A binder at this site faced a mixed chemical problem: it had to meet a helix bearing both positive and negative charges, the exposed backbone of a strand, and a set of greasy loop side chains, all at once. The target was archaemetzincin from Candidatus Thorarchaeota, or possibly one domain of it, a member of a family of zinc metalloproteases.

The target's sequence was: MCIFCFEGTPRELVDRLVDTNQDWFKRHFTEVLIHSEDLAVPEWSFVANRQQYKARFFLQALEDHAYLSNHALGVVDLDLFVPDLNFIFGSAQFGGNAIVALPRLRQSFYGLPNDDTIFFQRTVKEVFHELGHVMGLRHCTNYCVMQFSNSLADTDHKPDTYCKDCIRRLE

The starting design, a minibinder of 69 residues, was: FEGKELTYDEVVEIVDEYPDPDDYFVVVEFEDGKTKGLSFDRFKERKDELLNLIESGENLKFYIFPYQY

Backbone model:
Amino acid sequence: MCIFCFEGTPRELVDRLVDTNQDWFKRHFTEVLIHSEDLAVPEWSFVANRQQYKARFFLQALEDHAYLSNHALGVVDLDLFVPDLNFIFGSAQFGGNAIVALPRLRQSFYGLPNDDTIFFQRTVKEVFHELGHVMGLRHCTNYCVMQFSNSLADTDHKPDTYCKDCIRRLE
Amino acid sequence: FEGKELTYDEVVEIVDEYPDPDDYFVVVEFEDGKTKGLSFDRFKERKDELLNLIESGENLKFYIFPYQY
Repeated sequence: MCIFCFEGTPRELVDRLVDTNQDWFKRHFTEVLIHSEDLAVPEWSFVANRQQYKARFFLQALEDHAYLSNHALGVVDLDLFVPDLNFIFGSAQFGGNAIVALPRLRQSFYGLPNDDTIFFQRTVKEVFHELGHVMGLRHCTNYCVMQFSNSLADTDHKPDTYCKDCIRRLE
Repeated sequence: FEGKELTYDEVVEIVDEYPDPDDYFVVVEFEDGKTKGLSFDRFKERKDELLNLIESGENLKFYIFPYQY
């Protein structure tokens, strides 16, 4: 699989994500590569009355570059939404690509003191959740990273691991 | 049509008729079991290329799924 940083994404976060979790990526994907060039932000995705970016256009940008790998992960440091939701932490295609949105994973988004540790932990959980969808996993009701997160509290309370049932579905 | 194995022609018909491009995407499964995801807009752009692969003898499978969050 290949990871793409959209312009403005802190590349060092993505480097750390991969370095810290190399065994996870090798287990679930044959290899992981971080693309050396940033992807341009699809500026037409911006909706001014929301002050947010429409997620579909970021997934489309990955589709245009995903010929390098079967699966791509896009990391986006912009606030994303889809129709009918106020925001998303990420979006994924079964058997396809995924995106993760960083802004709402930070304490500073909510006017709180910065905490790089909790930001990294939340980022890992969201990445593993969306790549779980790429691997064909649905939402889970067990103690599992595949739990649906409607809020940060949901993300903070779930593990960064798949439960036994989800692992069996991957194997 | 969700999660059903579809023919190329069935996918073209669904993609052309469906009004909301934010709801669904196309999965293409190649003979080696590798998959690629395409939004409906990108499927429309690449459908001729995919048809050429089918006509050259490749056994492609198609599915349509909703986006996950």

Every structure and outcome here was predicted by a model, and none was tested experimentally. Each candidate was made from the best design so far, the parent, and compared with it. Replacements were always in the binder.

At the outset, the binder's D22, S39, D41 and R42 faced the target helix carrying R56, Q60, E63 and D64. Its tail, Y67 to Y69, lay along the target strand around S91 and reached toward the target's H129, H133 and H139.

We begin with F25L. On the binder's first strand, F25 rested against the target's Q93 and F94. The candidate came out far behind in the prediction, and the model could no longer place the binder with confidence. Leucine kept the greasy character, so the broad, flat ring was probably what this surface needed.

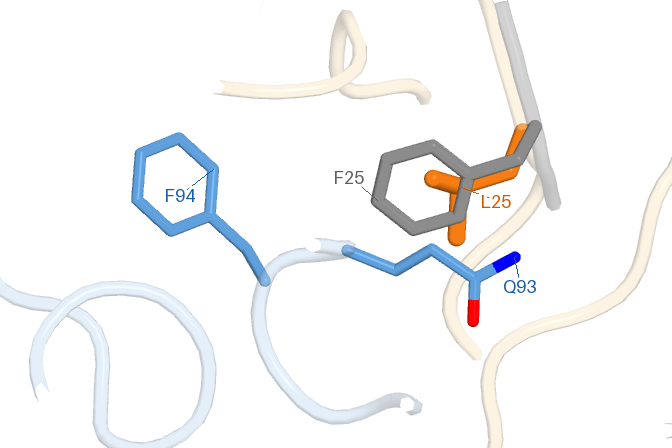
F25L beside the target's Q93 and F94, with the old side chain in gray, the new one in orange and target residues in blue. Here and below, any dashes link polar atoms that lie close in one sampled model; the text follows the consensus of the predictions, so the two can differ.

The next candidate paired Y67V with Q68W in the tail. Y67 had leaned on the target's L59 and Q93, while Q68 touched F94 and H133 and hydrogen-bonded through its backbone to S91 and A92. Together they were expected to reduce affinity sharply. No reliable binding arrangement emerged. Shrinking one side chain and enlarging its neighbor may have unseated the tail, but their effects could not be separated.

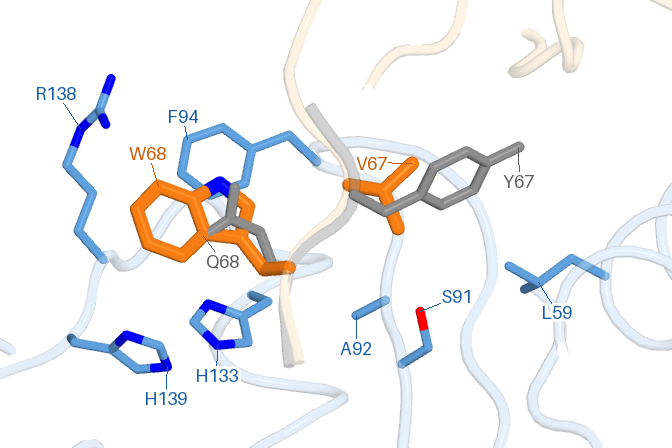
Y67V and Q68W among the target's L59, S91, A92, F94 and H133.

Y69H changed the terminal residue, which nestled among the target's V82, L85, I88 and S91 and bonded through its backbone to H129 and H139. The prediction was essentially level with the parent, which stayed. Histidine kept only V82 as a packing partner and hydrogen-bonded to S91, a polar gain that perhaps offset the losses.

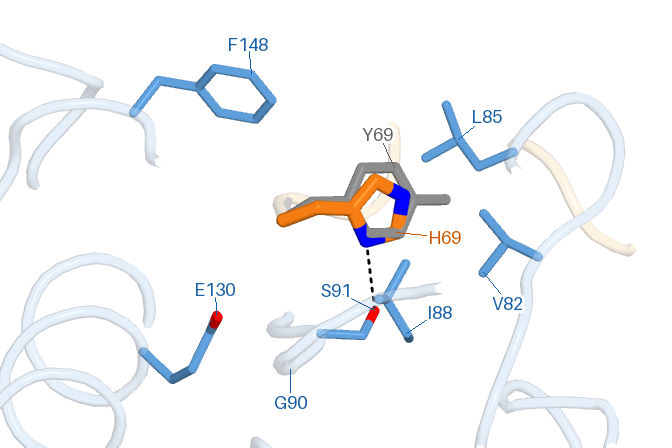
Y69H with the target's V82, L85, I88 and S91.

Q68F then altered, by itself, the glutamine lying against the target's F94 and H133. This candidate came out behind in the prediction. Phenylalanine preserved the local packing and backbone bonds, but farther away the binder's P21 left target R56 and its D41 lost the bond to target Q60. The ring may have shifted the whole binder a little.

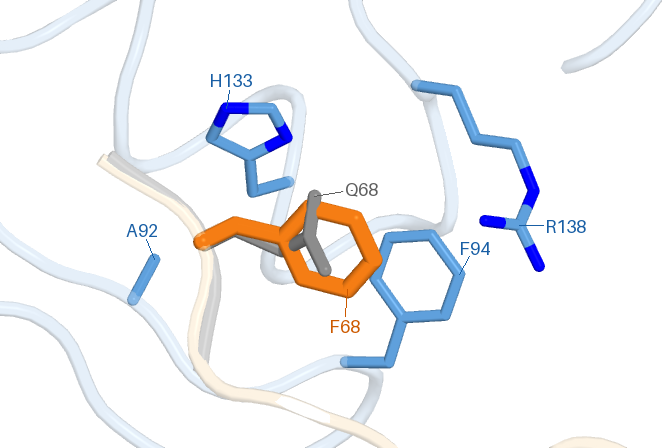
Q68F with the target's A92, F94, H133 and R138.

On the binder's second strand came G37F, where glycine had only grazed the target's E63, Q93 and G95 to N97. The replacement was expected to enhance affinity, and the candidate became the parent. F37 packed against E63, Q93, G95 and G96, and its backbone bonded to E63. Filling that space apparently outweighed a cost, for the binder's F25, K34 and T35 lost contacts with the target's F94, N70 and G95, respectively.

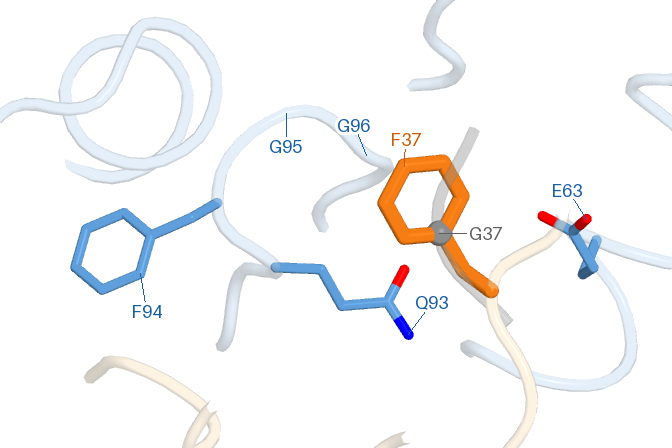
G37F with the target's E63 and Q93 through G96.

P21W followed, at a loop proline that rested on the target's R56. The prediction put it far behind the parent. Tryptophan found no lasting partner, and the binder's F37 and F65 lost packing as well. Proline's compact ring probably helped shape the loop to fit the arginine.

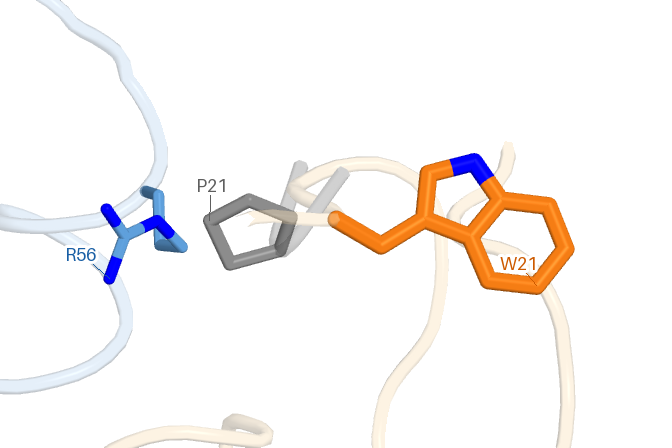
P21W beside the target's R56.

In the binder's second helix, D41L replaced an aspartate that formed a salt bridge with the target's R56 and a hydrogen bond with Q60. Predicted affinity fell. Leucine made no stable contact, and although the binder's D20 took up a salt bridge to R56, that evidently did not compensate. These polar partners seemed to want a carboxylate at this position.

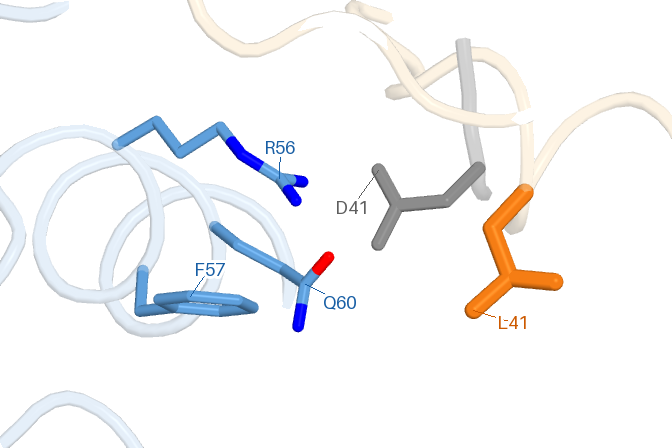
D41L with the target's R56, F57 and Q60.

F65Y added a hydroxyl to a third-strand ring that lay against the target's F94. The candidate was neither ahead nor behind in the prediction and was set aside. Tyrosine only brushed F94, suggesting that close packing here contributed little.

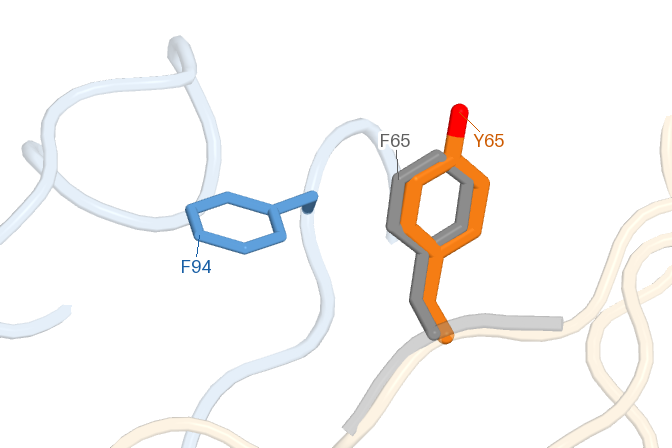
F65Y beside the target's F94.

Next, D20F removed a binder loop charge that sat near the like charge of the target's D84. A large reduction in affinity was predicted. Phenylalanine engaged nothing consistently, and the binder's P21, F37 and F65 each lost a contact. Any relief of repulsion was perhaps outweighed by disturbing the loop, since aspartate often supports turns.

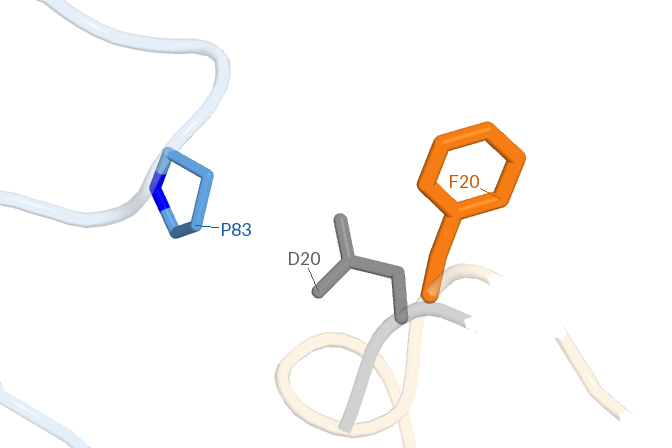
D20F near the target's P83.

Y67L returned to the tail tyrosine packed against the target's L59 and Q93. It came out far behind in the prediction. Leucine held L59 and reached S91 but gave up Q93, and the binder's D41 lost its salt bridge to target R56 amid other rearrangements. The tyrosine ring likely braced the tail between the target's helix and strand in a way leucine could not.

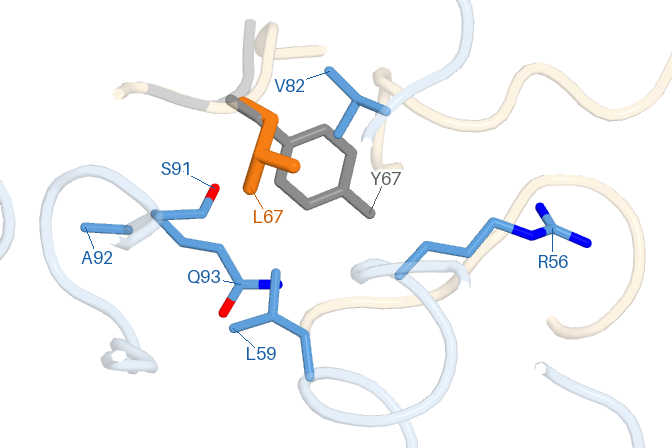
Y67L with the target's R56, L59, S91 and Q93.

With Q68I, a branched side chain replaced the glutamine beside the target's F94 and H133. This was expected to reduce affinity. Local contacts survived, while the binder's D41 let go of target Q60 and its F65 left target F94. As with phenylalanine, the immediate contacts did not explain the result, though a flexible, polar side chain may simply have suited the histidine neighborhood better.

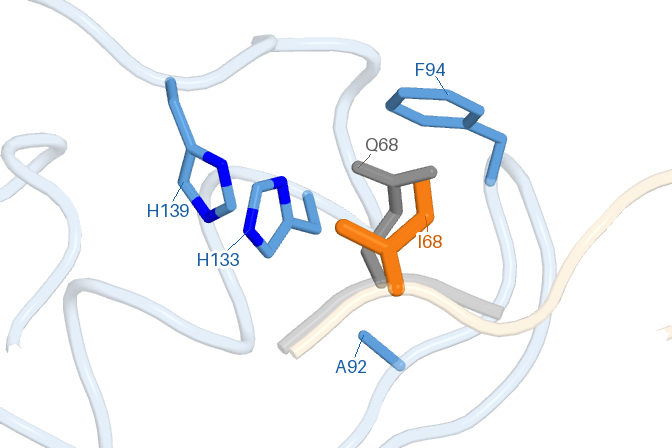
Q68I with the target's A92, F94, H133 and H139.

K36A trimmed a second-strand lysine that made only glancing contact with the target's E63. Predicted affinity hardly moved, and the parent was retained. Alanine was just as marginal at E63, so the lysine appeared dispensable in this design.

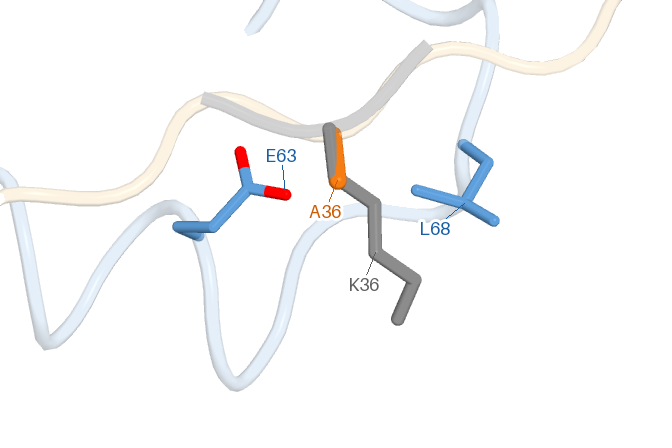
K36A with the target's E63 and L68.

R42K exchanged one positive charge for another, where the binder's arginine lay on target Q60 and formed a salt bridge with D64. The candidate fell behind in the prediction. Lysine kept both interactions, but the neighboring D41 lost its bond to Q60. Arginine's broad guanidinium group may have organized this polar cluster better than a single amine.

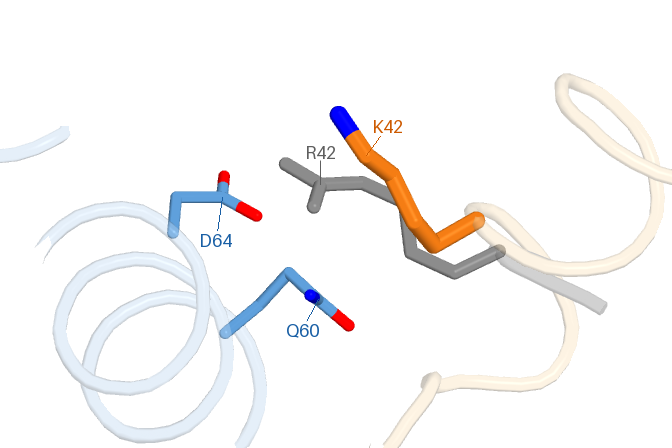
R42K with the target's Q60 and D64.

Another candidate combined V27Q and D41E. V27, on the first strand, had no regular contact with the target, while D41 engaged the target's R56 and Q60. The pair came out ahead in the prediction and was carried into the new parent. Q27 just reached target F94, E41 kept the R56 salt bridge, and the binder's R42 now hydrogen-bonded to Q60 in place of residue 41. Longer polar side chains may have fitted better, but neither replacement could be credited alone.

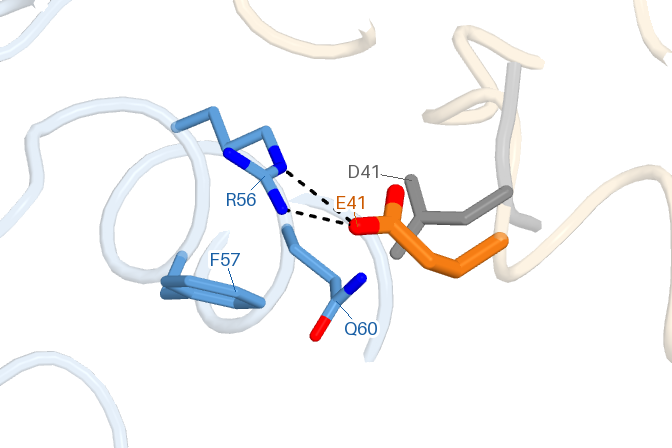
D41E with the target's R56, F57 and Q60.

D22Q and F25Y were then made together. D22 had formed salt bridges with the target's K54 and R56 and touched P83, while F25 rested on Q93. Affinity was expected to drop steeply. Y25 kept Q93 and added a hydrogen bond to the backbone of target F94, but Q22 held on to nothing. The missing charge was the more obvious suspect, although it was never tested separately.

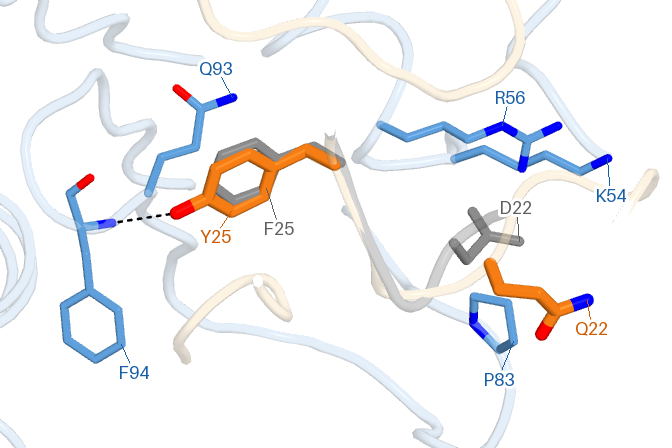
D22Q and F25Y with the target's K54, R56, P83, Q93 and F94.

F37I revisited the ring that covered the target's E63, G95 and G96 and whose backbone bonded to E63. The prediction left this candidate far behind. Isoleucine packed against the same residues and Q93, but the backbone bond vanished, as did a salt bridge that the binder's K36 had by then formed with E63. New hydrogen bonds appeared elsewhere, so the contacts hardly explained so large a loss. Branching next to the backbone may have been awkward here.

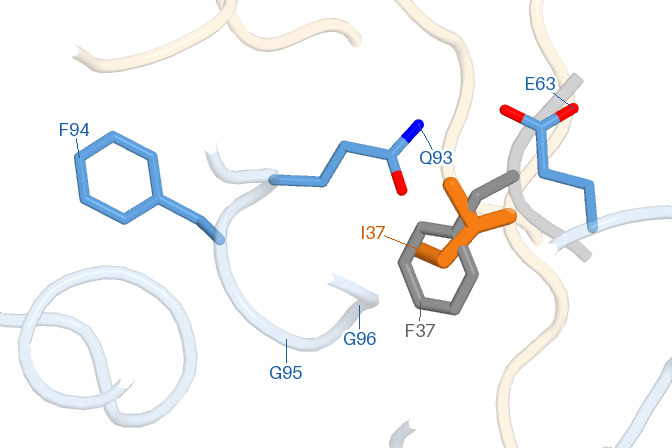
F37I with the target's E63 and Q93 through G96.

R42A cut back the arginine that hydrogen-bonded to the target's Q60 and paired with D64. It was predicted to reduce affinity greatly. Alanine still touched Q60 but made neither polar interaction, and a salt bridge from the binder's R46 to D64 did not rescue it. Together with the lysine result, this suggested that both charge and shape mattered.

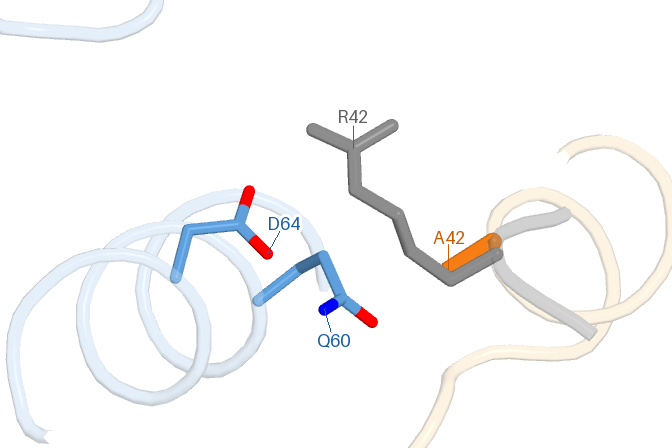
R42A with the target's Q60 and D64.

F37A put a methyl group in place of the ring lying over the target's E63, G95 and G96. This candidate came out ahead in the prediction and became the parent. A37 packed only on Q93 and, like isoleucine, lost the bonds from residues 36 and 37 to E63. However, the binder's F25 regained target F94, its T35 regained the backbone of G95, and its Q27 bonded to the backbone of F94. Alanine probably offered some packing that glycine lacked while letting the binder's sheet settle closer than larger side chains allowed.

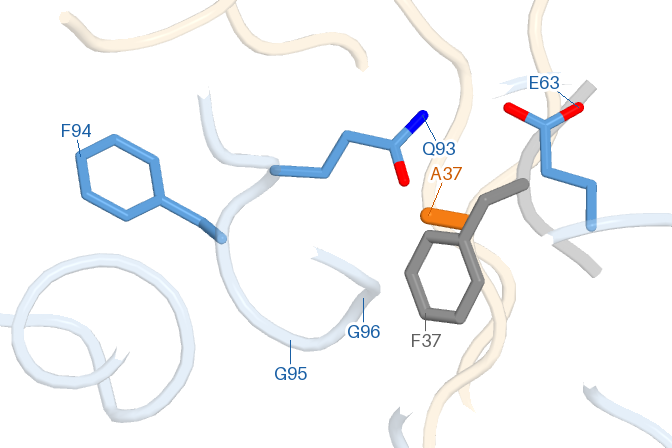
F37A with the target's E63 and Q93 through G96.

That candidate was the best overall. It carried V27Q, G37A and D41E, had a confidently modelled interface, and came out far ahead of the starting design in the prediction.

Its sequence was: FEGKELTYDEVVEIVDEYPDPDDYFVQVEFEDGKTKALSFERFKERKDELLNLIESGENLKFYIFPYQY

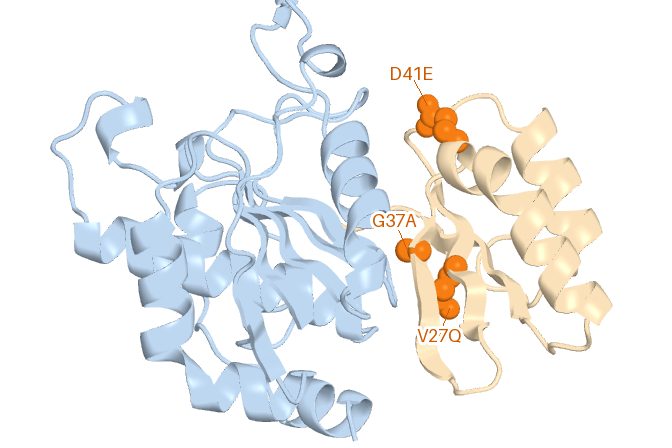
The final complex, with the target in pale blue, the binder in pale orange and the side chains that differ from the start as orange spheres.

So what did this target want? Along its charged helix, the predictions favored complementary partners: an acid at binder position 41 for the target's R56, arginine at 42 for Q60 and D64, and, less certainly, aspartate at 22 for K54 and R56. Around the target's Q93 to G95, they favored an aromatic ring at 25 and a small alanine at 37, leaving room for the binder's T35 and Q27 to bond to target backbone. In the tail, they favored tyrosine at 67 and glutamine at 68, with the backbone of 68 bonded to the target's strand.

Positions 36, 65 and 69 tolerated the replacements tried. The predictions argued against large rings at 20 and 21, leucine in place of the aromatics at 25 and 67, isoleucine at 37, and hydrophobic side chains at 41 or 68. Where the design advanced in the model, it did so through modest changes in size and reach that kept its charges paired.